Q: What chemical problem does this site pose?

A: The target, a DUF1428 domain-containing protein from Bacillaceae, presents helices and strands where aromatic and aliphatic side chains mix with amides, hydroxyls and acids. A binder has to cover the greasy parts while giving the polar groups partners in place of water.

Q: Here is the target sequence: MYTTIYIYRVKRENVESFLDINEKASEIYLANGALEDNTYLADDISGDHGCSGLVDLIDIKDNEVVLFGQTVFRNKSHCEAVMKLVNDDEEINKLFNDMTEIIDLSKVVTASFIKAVN

And here is the starting binder, a nanobody: EVQLVESGGGLVQPGGSLRLSCAASGFSISGFIMGWFRQAPGQEREFVAAINAAGSRADYSDSAEGRFTISRDNAKNTVYLQMNSLKPEDTGVYFCARIGPERFTLNPVVWGQGTQVTVSS

A model of the two together, with the target as the first chain:
Amino acid sequence: MYTTIYIYRVKRENVESFLDINEKASEIYLANGALEDNTYLADDISGDHGCSGLVDLIDIKDNEVVLFGQTVFRNKSHCEAVMKLVNDDEEINKLFNDMTEIIDLSKVVTASFIKAVN
Amino acid sequence: EVQLVESGGGLVQPGGSLRLSCAASGFSISGFIMGWFRQAPGQEREFVAAINAAGSRADYSDSAEGRFTISRDNAKNTVYLQMNSLKPEDTGVYFCARIGPERFTLNPVVWGQGTQVTVSS
Repeated sequence: MYTTIYIYRVKRENVESFLDINEKASEIYLANGALEDNTYLADDISGDHGCSGLVDLIDIKDNEVVLFGQTVFRNKSHCEAVMKLVNDDEEINKLFNDMTEIIDLSKVVTASFIKAVN
Repeated sequence: EVQLVESGGGLVQPGGSLRLSCAASGFSISGFIMGWFRQAPGQEREFVAAINAAGSRADYSDSAEGRFTISRDNAKNTVYLQMNSLKPEDTGVYFCARIGPERFTLNPVVWGQGTQVTVSS
């Protein structure tokens, strides 16, 4: 299993629009072969009991909501194949342009992971 | 054949200005987010600026904000980067890129060859 994760910081007034655009984009990733595409609202991202929280690692403004996104693939090669199809999809490119009005793409936190257990 | 070709780099003194151009061929830029990245020797490519398809929104790195301006002319199939108040730390190779739609991130999927910018006294 191969997964990519995304952390979004979205102004409160834009959260509904973010979720609407993101849901439509999710359908396109799944239709092109992604195994899962999940989005979560932050619940508790503070550090407790001597642990660091996400709030300690990234700059979050008072008027922002934090969301976690995850897309799952069989492996890295499968991820690359899906992205090839998605990159040329007209609808997702339109949704992507719409999203630029509500988030700064350069501020999205991303990472990729390989499942550690077989 | 999809291609991006940068031009307008050169040697400039600190405080100077340059205007970079990026000519696209083999596709129309009108549907895509376009960006500029730069690479100093021994460094990874870093984000400089991006502009959405309509030209209604542009975003900049912290170091570029207030000094650089990205723009586009869809009729000429060309993207520009106006660089003002240049500093020695702006030295590097500047690349134009087409940004793909990966989960609303800056994901360059087409790169130009780059143009050298050198800022030194």

How should I read each step?

A: Structures and outcomes alike are computed, with the predicted interface being judged and nothing measured. Each substitution is compared with the parent, the best design so far. Numbering is sequential along each chain and follows no antibody scheme.

Q: Step 1 is V109P. What happens?

A: The binder's Val109, in CDR3, only grazes target Asn87. Proline scores below the parent, and the complex cannot be modelled with confidence. So faint a contact hardly explains that; proline may distort the backbone at the end of the loop.

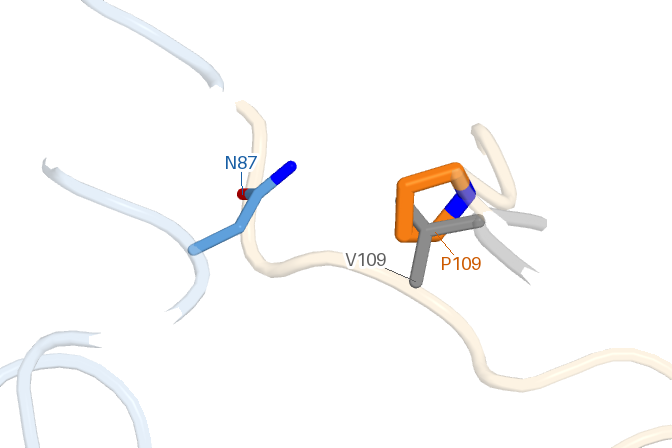
V109P is shown beside target Asn87, with the old side chain gray, the new one orange and target residues blue. In every panel, a dashed line is a polar contact in that particular model; only those that persist from model to model count as bonds in the text.

Q: What about F104V?

A: Phe104 of CDR3 lies against target Ile21, Asn22, Ala25, Phe96 and Met99. With valine, predicted affinity is far lower. No reliable binding arrangement emerges, probably because a small branched side chain cannot fill the largely hydrophobic space that the ring occupies.

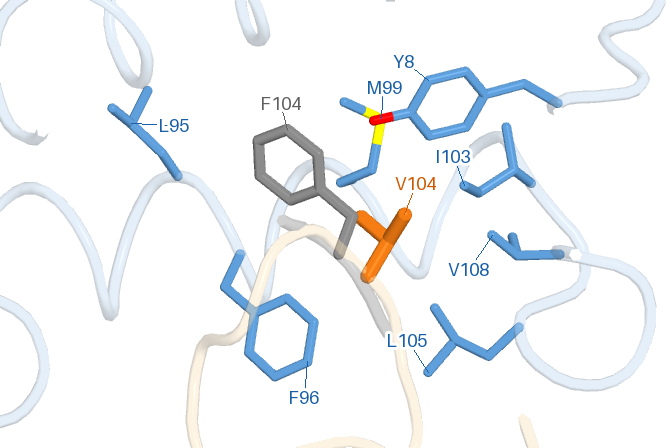
F104V is shown with target residues including Tyr8, Leu95, Phe96 and Met99.

Q: And S56H, in CDR2?

A: The binder's Ser56 hydrogen-bonds to target Glu101. Histidine scores about level with the parent, so serine stays. The ring keeps the bond and also rests against Glu101, but that extra contact seems to add little.

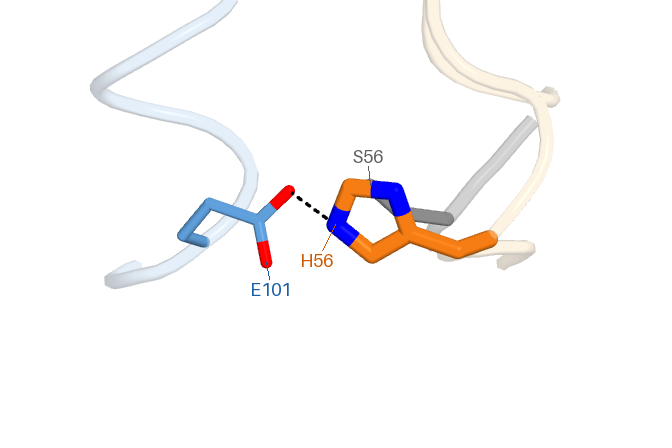
S56H appears next to target Glu101.

Q: What does L106G do?

A: Leu106 of CDR3 contacts target Leu105 and Ser106. Predicted affinity is essentially unchanged, and leucine is retained. Glycine just brushes target Phe96 and Leu105, while binder Phe47 loses target Ser106 and binder Asn52 loses target Thr100. The contacts do not explain why these losses are tolerated.

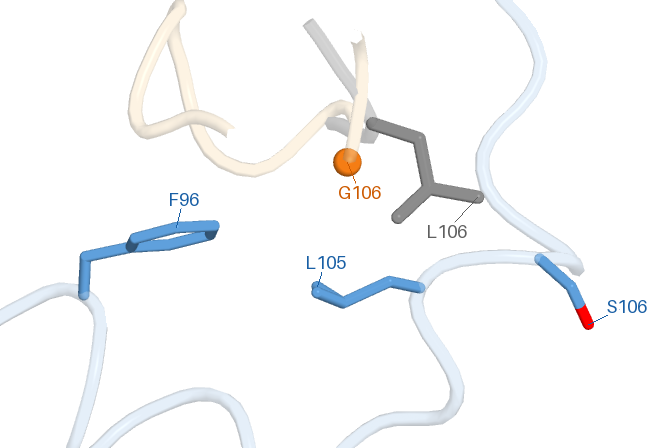
L106G is drawn with target Phe96, Leu105 and Ser106.

Q: Step 5 is E102Q. How does it fare?

A: Glu102 of CDR3 hydrogen-bonds to target Tyr6 and leans on Met83. The substitution is computed to be favorable and is carried forward. Glutamine keeps both contacts, although binder Arg103 loses its hydrogen bond to target Thr71. A plausible reason is that a neutral amide does the same job as the carboxylate while costing less to remove from water.

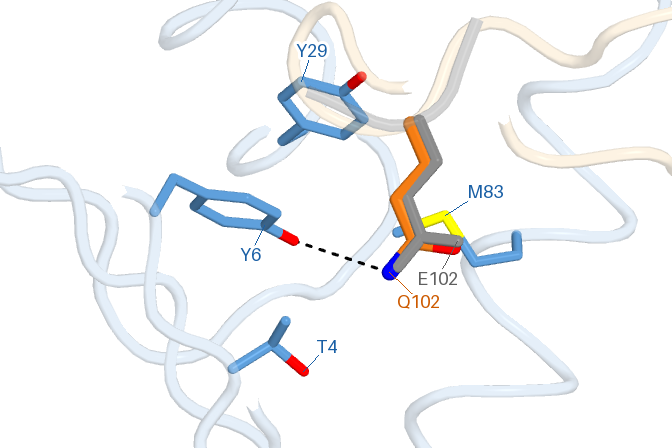
E102Q is shown among target Thr4, Tyr6, Tyr29 and Met83.

Q: What about T105S, in the same loop?

A: The binder's Thr105 sits against target Tyr6 and Val108. Serine scores above the parent and is kept. It touches the same residues, but its neighbors change: binder Arg103 gains hydrogen bonds to target Tyr8, Thr39 and the Asn38 backbone, while binder Phe104 loses a contact with Tyr8. Removing the methyl group may let the loop settle so that the arginine better reaches the target's strands.

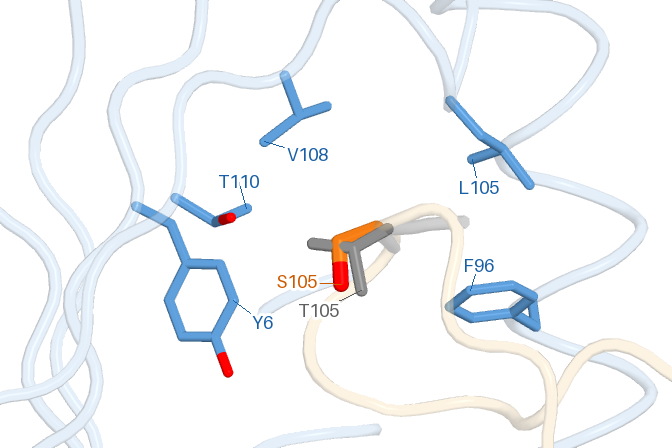
T105S appears with target residues including Tyr6, Val108 and Thr110.

Q: And I33V?

A: Ile33 of CDR1 touches target Phe96, Asn97 and Thr100. Valine is expected to enhance affinity, and this design becomes the parent. Val33 keeps only the Phe96 contact, and binder Asp59 gains a hydrogen bond to the backbone of target Leu105. Binder Ser105 and Leu106 lose touch with target Val108 and Ser106, respectively. The shorter side chain perhaps permits a small shift that favors the new bond.

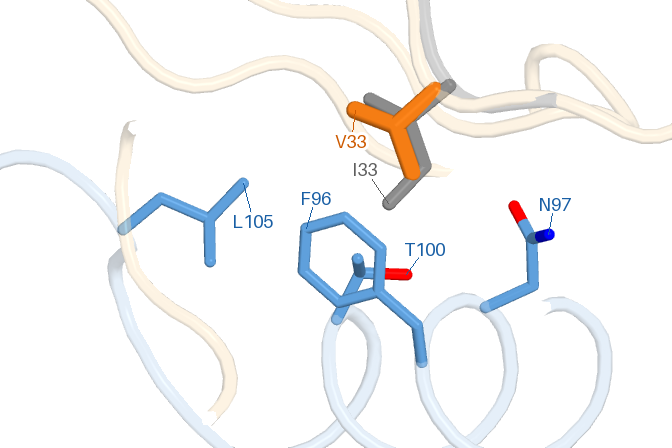
I33V is drawn with target Phe96, Asn97, Thr100 and Leu105.

Q: What comes of P101Q?

A: Pro101 of CDR3 nestles among target Val86, Asn87, Ile92, Asn93 and Phe96. Predicted affinity is lower with glutamine. It hydrogen-bonds to target Tyr29, makes a backbone hydrogen bond with Asn87 and still touches Phe96, but the other packing goes. So does the salt bridge from binder Arg98 to target Asp88, among other contacts. The new bonds apparently cannot replace the compact ring's fit.

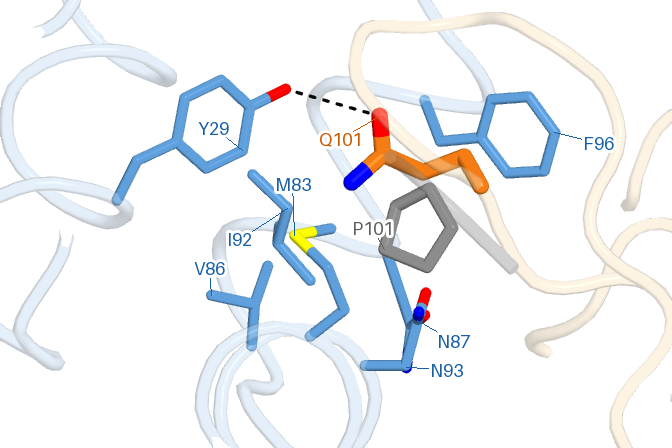
P101Q is shown with target residues including Tyr29, Asn87, Ile92 and Phe96.

Q: Step 9 is A58T. What is the result?

A: Ala58 of CDR2 has no lasting contact with the target. The variant scores about the same as the parent and is not adopted. Threonine finds no steady partner either, which probably explains the indifference.

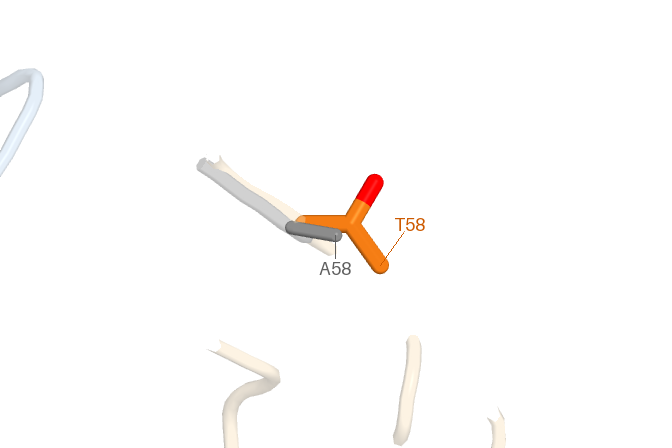
A58T is shown with no target residue near enough to draw.

Q: What about the same exchange at A53T?

A: Ala53 of CDR2 uses its backbone to hydrogen-bond to target Asn97. Threonine is computed to be unfavorable. It keeps that bond and adds side-chain bonding and packing with Asn97, yet binder Gly31 loses its bond to Asn97 and binder Asn52 loses its hold on target Thr100. The added bulk seems to displace its neighbors, outweighing some packing gained elsewhere.

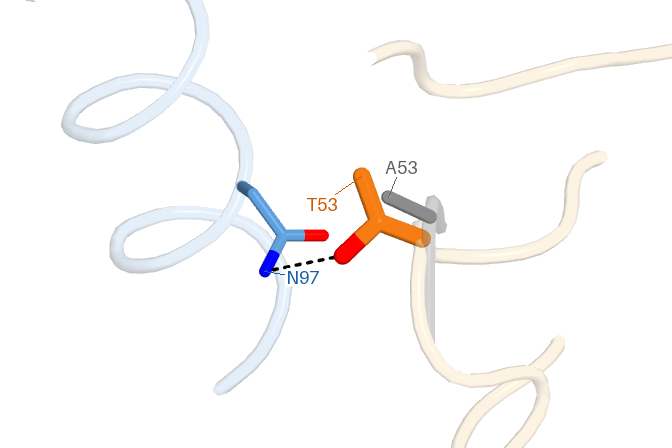
A53T appears beside target Asn97.

Q: And F32Y?

A: Phe32 of CDR1 rests on target Asn93. Predicted affinity hardly moves, so phenylalanine stays. Tyrosine makes the same contact, and its hydroxyl appears to find no partner.

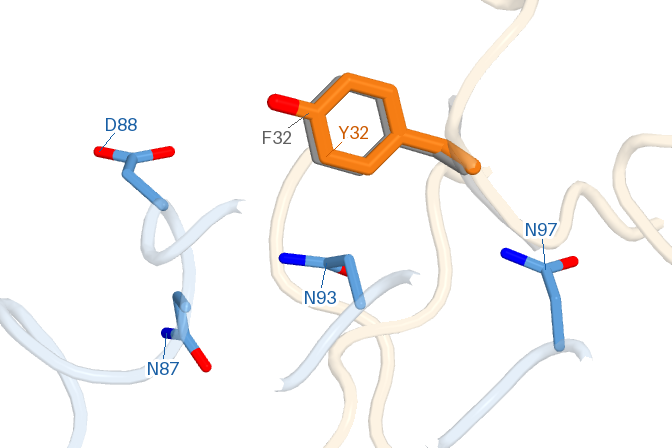
F32Y is drawn with target Asn87, Asp88, Asn93 and Asn97.

Q: How does R103I turn out?

A: Arg103 of CDR3 forms a salt bridge with target Asp37 and hydrogen-bonds to Tyr8, Asn22, Thr39 and the Asn38 backbone. It also lies against target Tyr6, Tyr29 and Gly69, while its own backbone bonds to Tyr8 and Tyr29. Isoleucine scores far below the parent, and the binder's placement becomes uncertain. A short hydrocarbon presumably lacks the reach, charge and hydrogen-bond donors this polar pocket calls for.

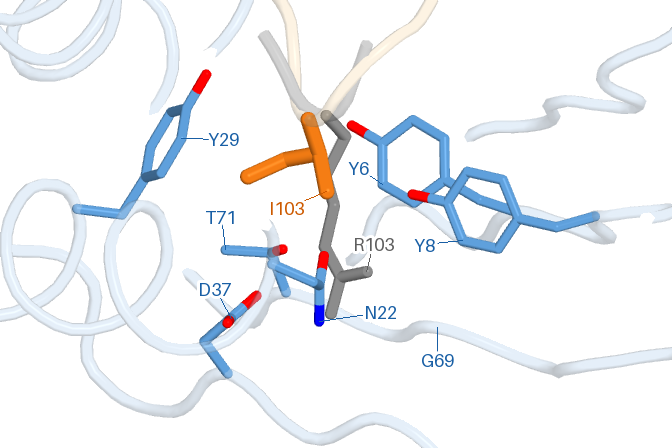
R103I is shown with target residues including Tyr8, Asn22, Tyr29 and Asp37.

Q: What does Q102P do?

A: The binder's Gln102 bonds to target Tyr6 and touches Met83. Proline is expected to reduce affinity sharply. The Met83 contact survives, but the Tyr6 bond goes; binder Pro101 also loses target Val86 and Asn93, and binder Arg103 loses its side-chain bond to target Tyr8. Proline likely bends the loop as well as removing a polar partner.

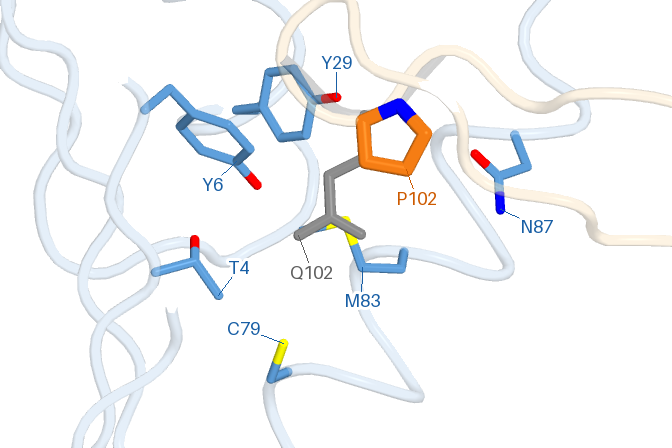
Q102P appears with target residues including Tyr6, Tyr29 and Met83.

Q: Step 14 is P101R. What happens there?

A: The binder's Pro101 still fits against target Val86, Asn87, Ile92, Asn93 and Phe96. Arginine scores below the parent. It hydrogen-bonds to Asn93, makes a backbone bond with Asn87 and contacts Phe96, but gives up Val86 and Ile92. Binder Gly31, Phe32 and Asn52 lose contacts, while Arg57 and Gln102 gain some. As with glutamine, a flexible polar chain seems a poor exchange for proline's rigid, nonpolar shape.

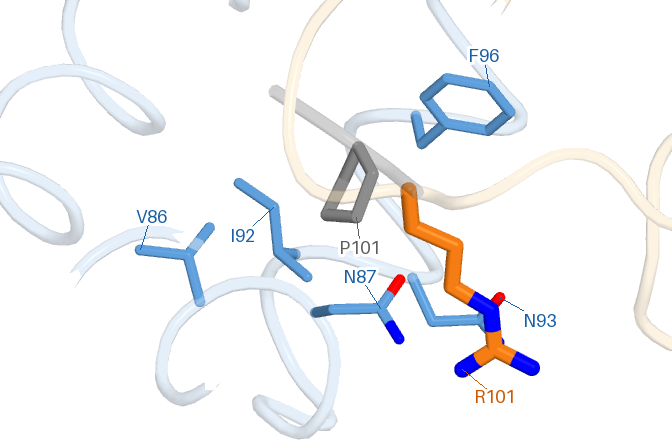
P101R is drawn with target Val86, Asn87, Ile92, Asn93 and Phe96.

Q: And R98P?

A: Arg98, at the base of CDR3, pairs with target Asp88 in a salt bridge. Proline is computed to be strongly unfavorable, with no dependable model of the complex. It removes the charge and constrains the backbone, and either could be responsible.

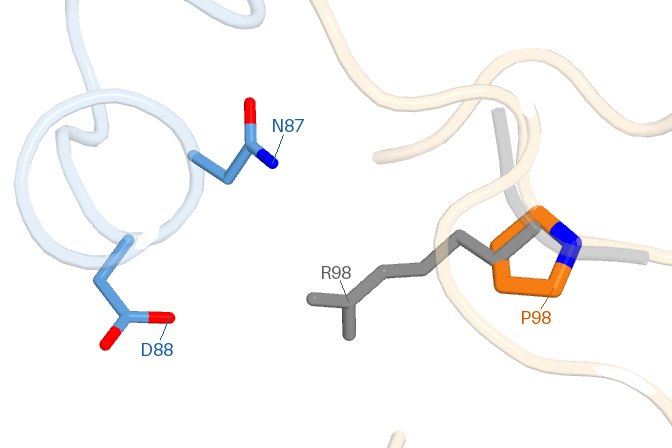
R98P is shown near target Asn87 and Asp88.

Q: What about N52D?

A: Asn52 of CDR2 hydrogen-bonds to target Thr100 and Glu101 and rests against Thr100. Predicted affinity is much lower with aspartate. Those contacts vanish, leaving a negative charge close to Glu101, and binder Ala53 and Asp59 lose their hydrogen bonds to the target. Swapping a hydrogen-bond donor for a group that repels the acid is the likely cause.

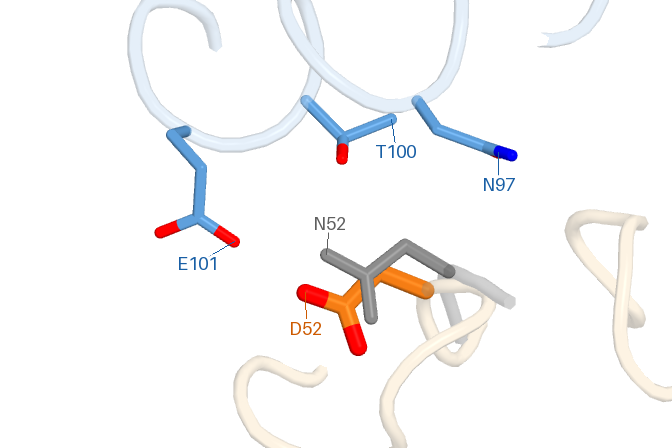
N52D appears with target Asn97, Thr100 and Glu101.

Q: Which design is best overall?

A: The one carrying E102Q, T105S and I33V, which scores far above the start and has a confidently predicted interface. Its sequence is: EVQLVESGGGLVQPGGSLRLSCAASGFSISGFVMGWFRQAPGQEREFVAAINAAGSRADYSDSAEGRFTISRDNAKNTVYLQMNSLKPEDTGVYFCARIGPQRFSLNPVVWGQGTQVTVSS

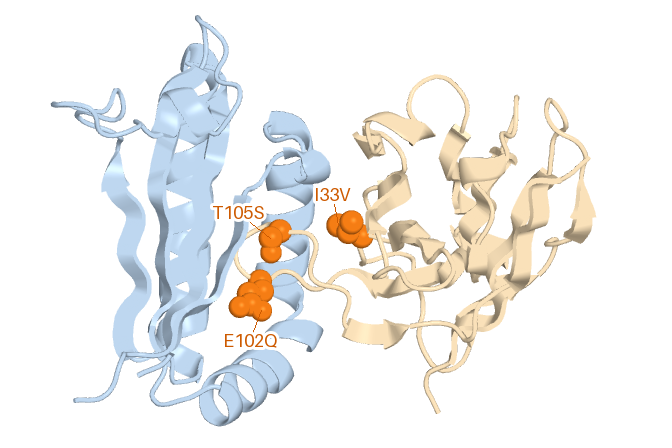
The whole final complex is shown with the target pale blue, the binder pale orange and the side chains that differ from the start as orange spheres.

Q: So what does this target want from a binder?

A: The predictions favor an interface built around CDR3: an arginine at 103 for target Asp37 and its polar neighbors, a large aromatic ring at 104 for the hydrophobic patch, and a compact proline at 101. They also favor keeping binder Arg98 opposite target Asp88, and neutral amides at binder positions 102 and 52, facing target Tyr6 and Glu101 respectively.

Slightly smaller side chains, valine at binder position 33 and serine at 105, are preferred, possibly because they let other residues form hydrogen bonds. Binder positions 32, 56, 58 and 106 tolerate the substitutions tried without benefit. The predictions argue against an acid at 52 or 102, added bulk at 53, long polar chains at 101, small aliphatic replacements at 103 or 104, and proline at 98, 102 or 109.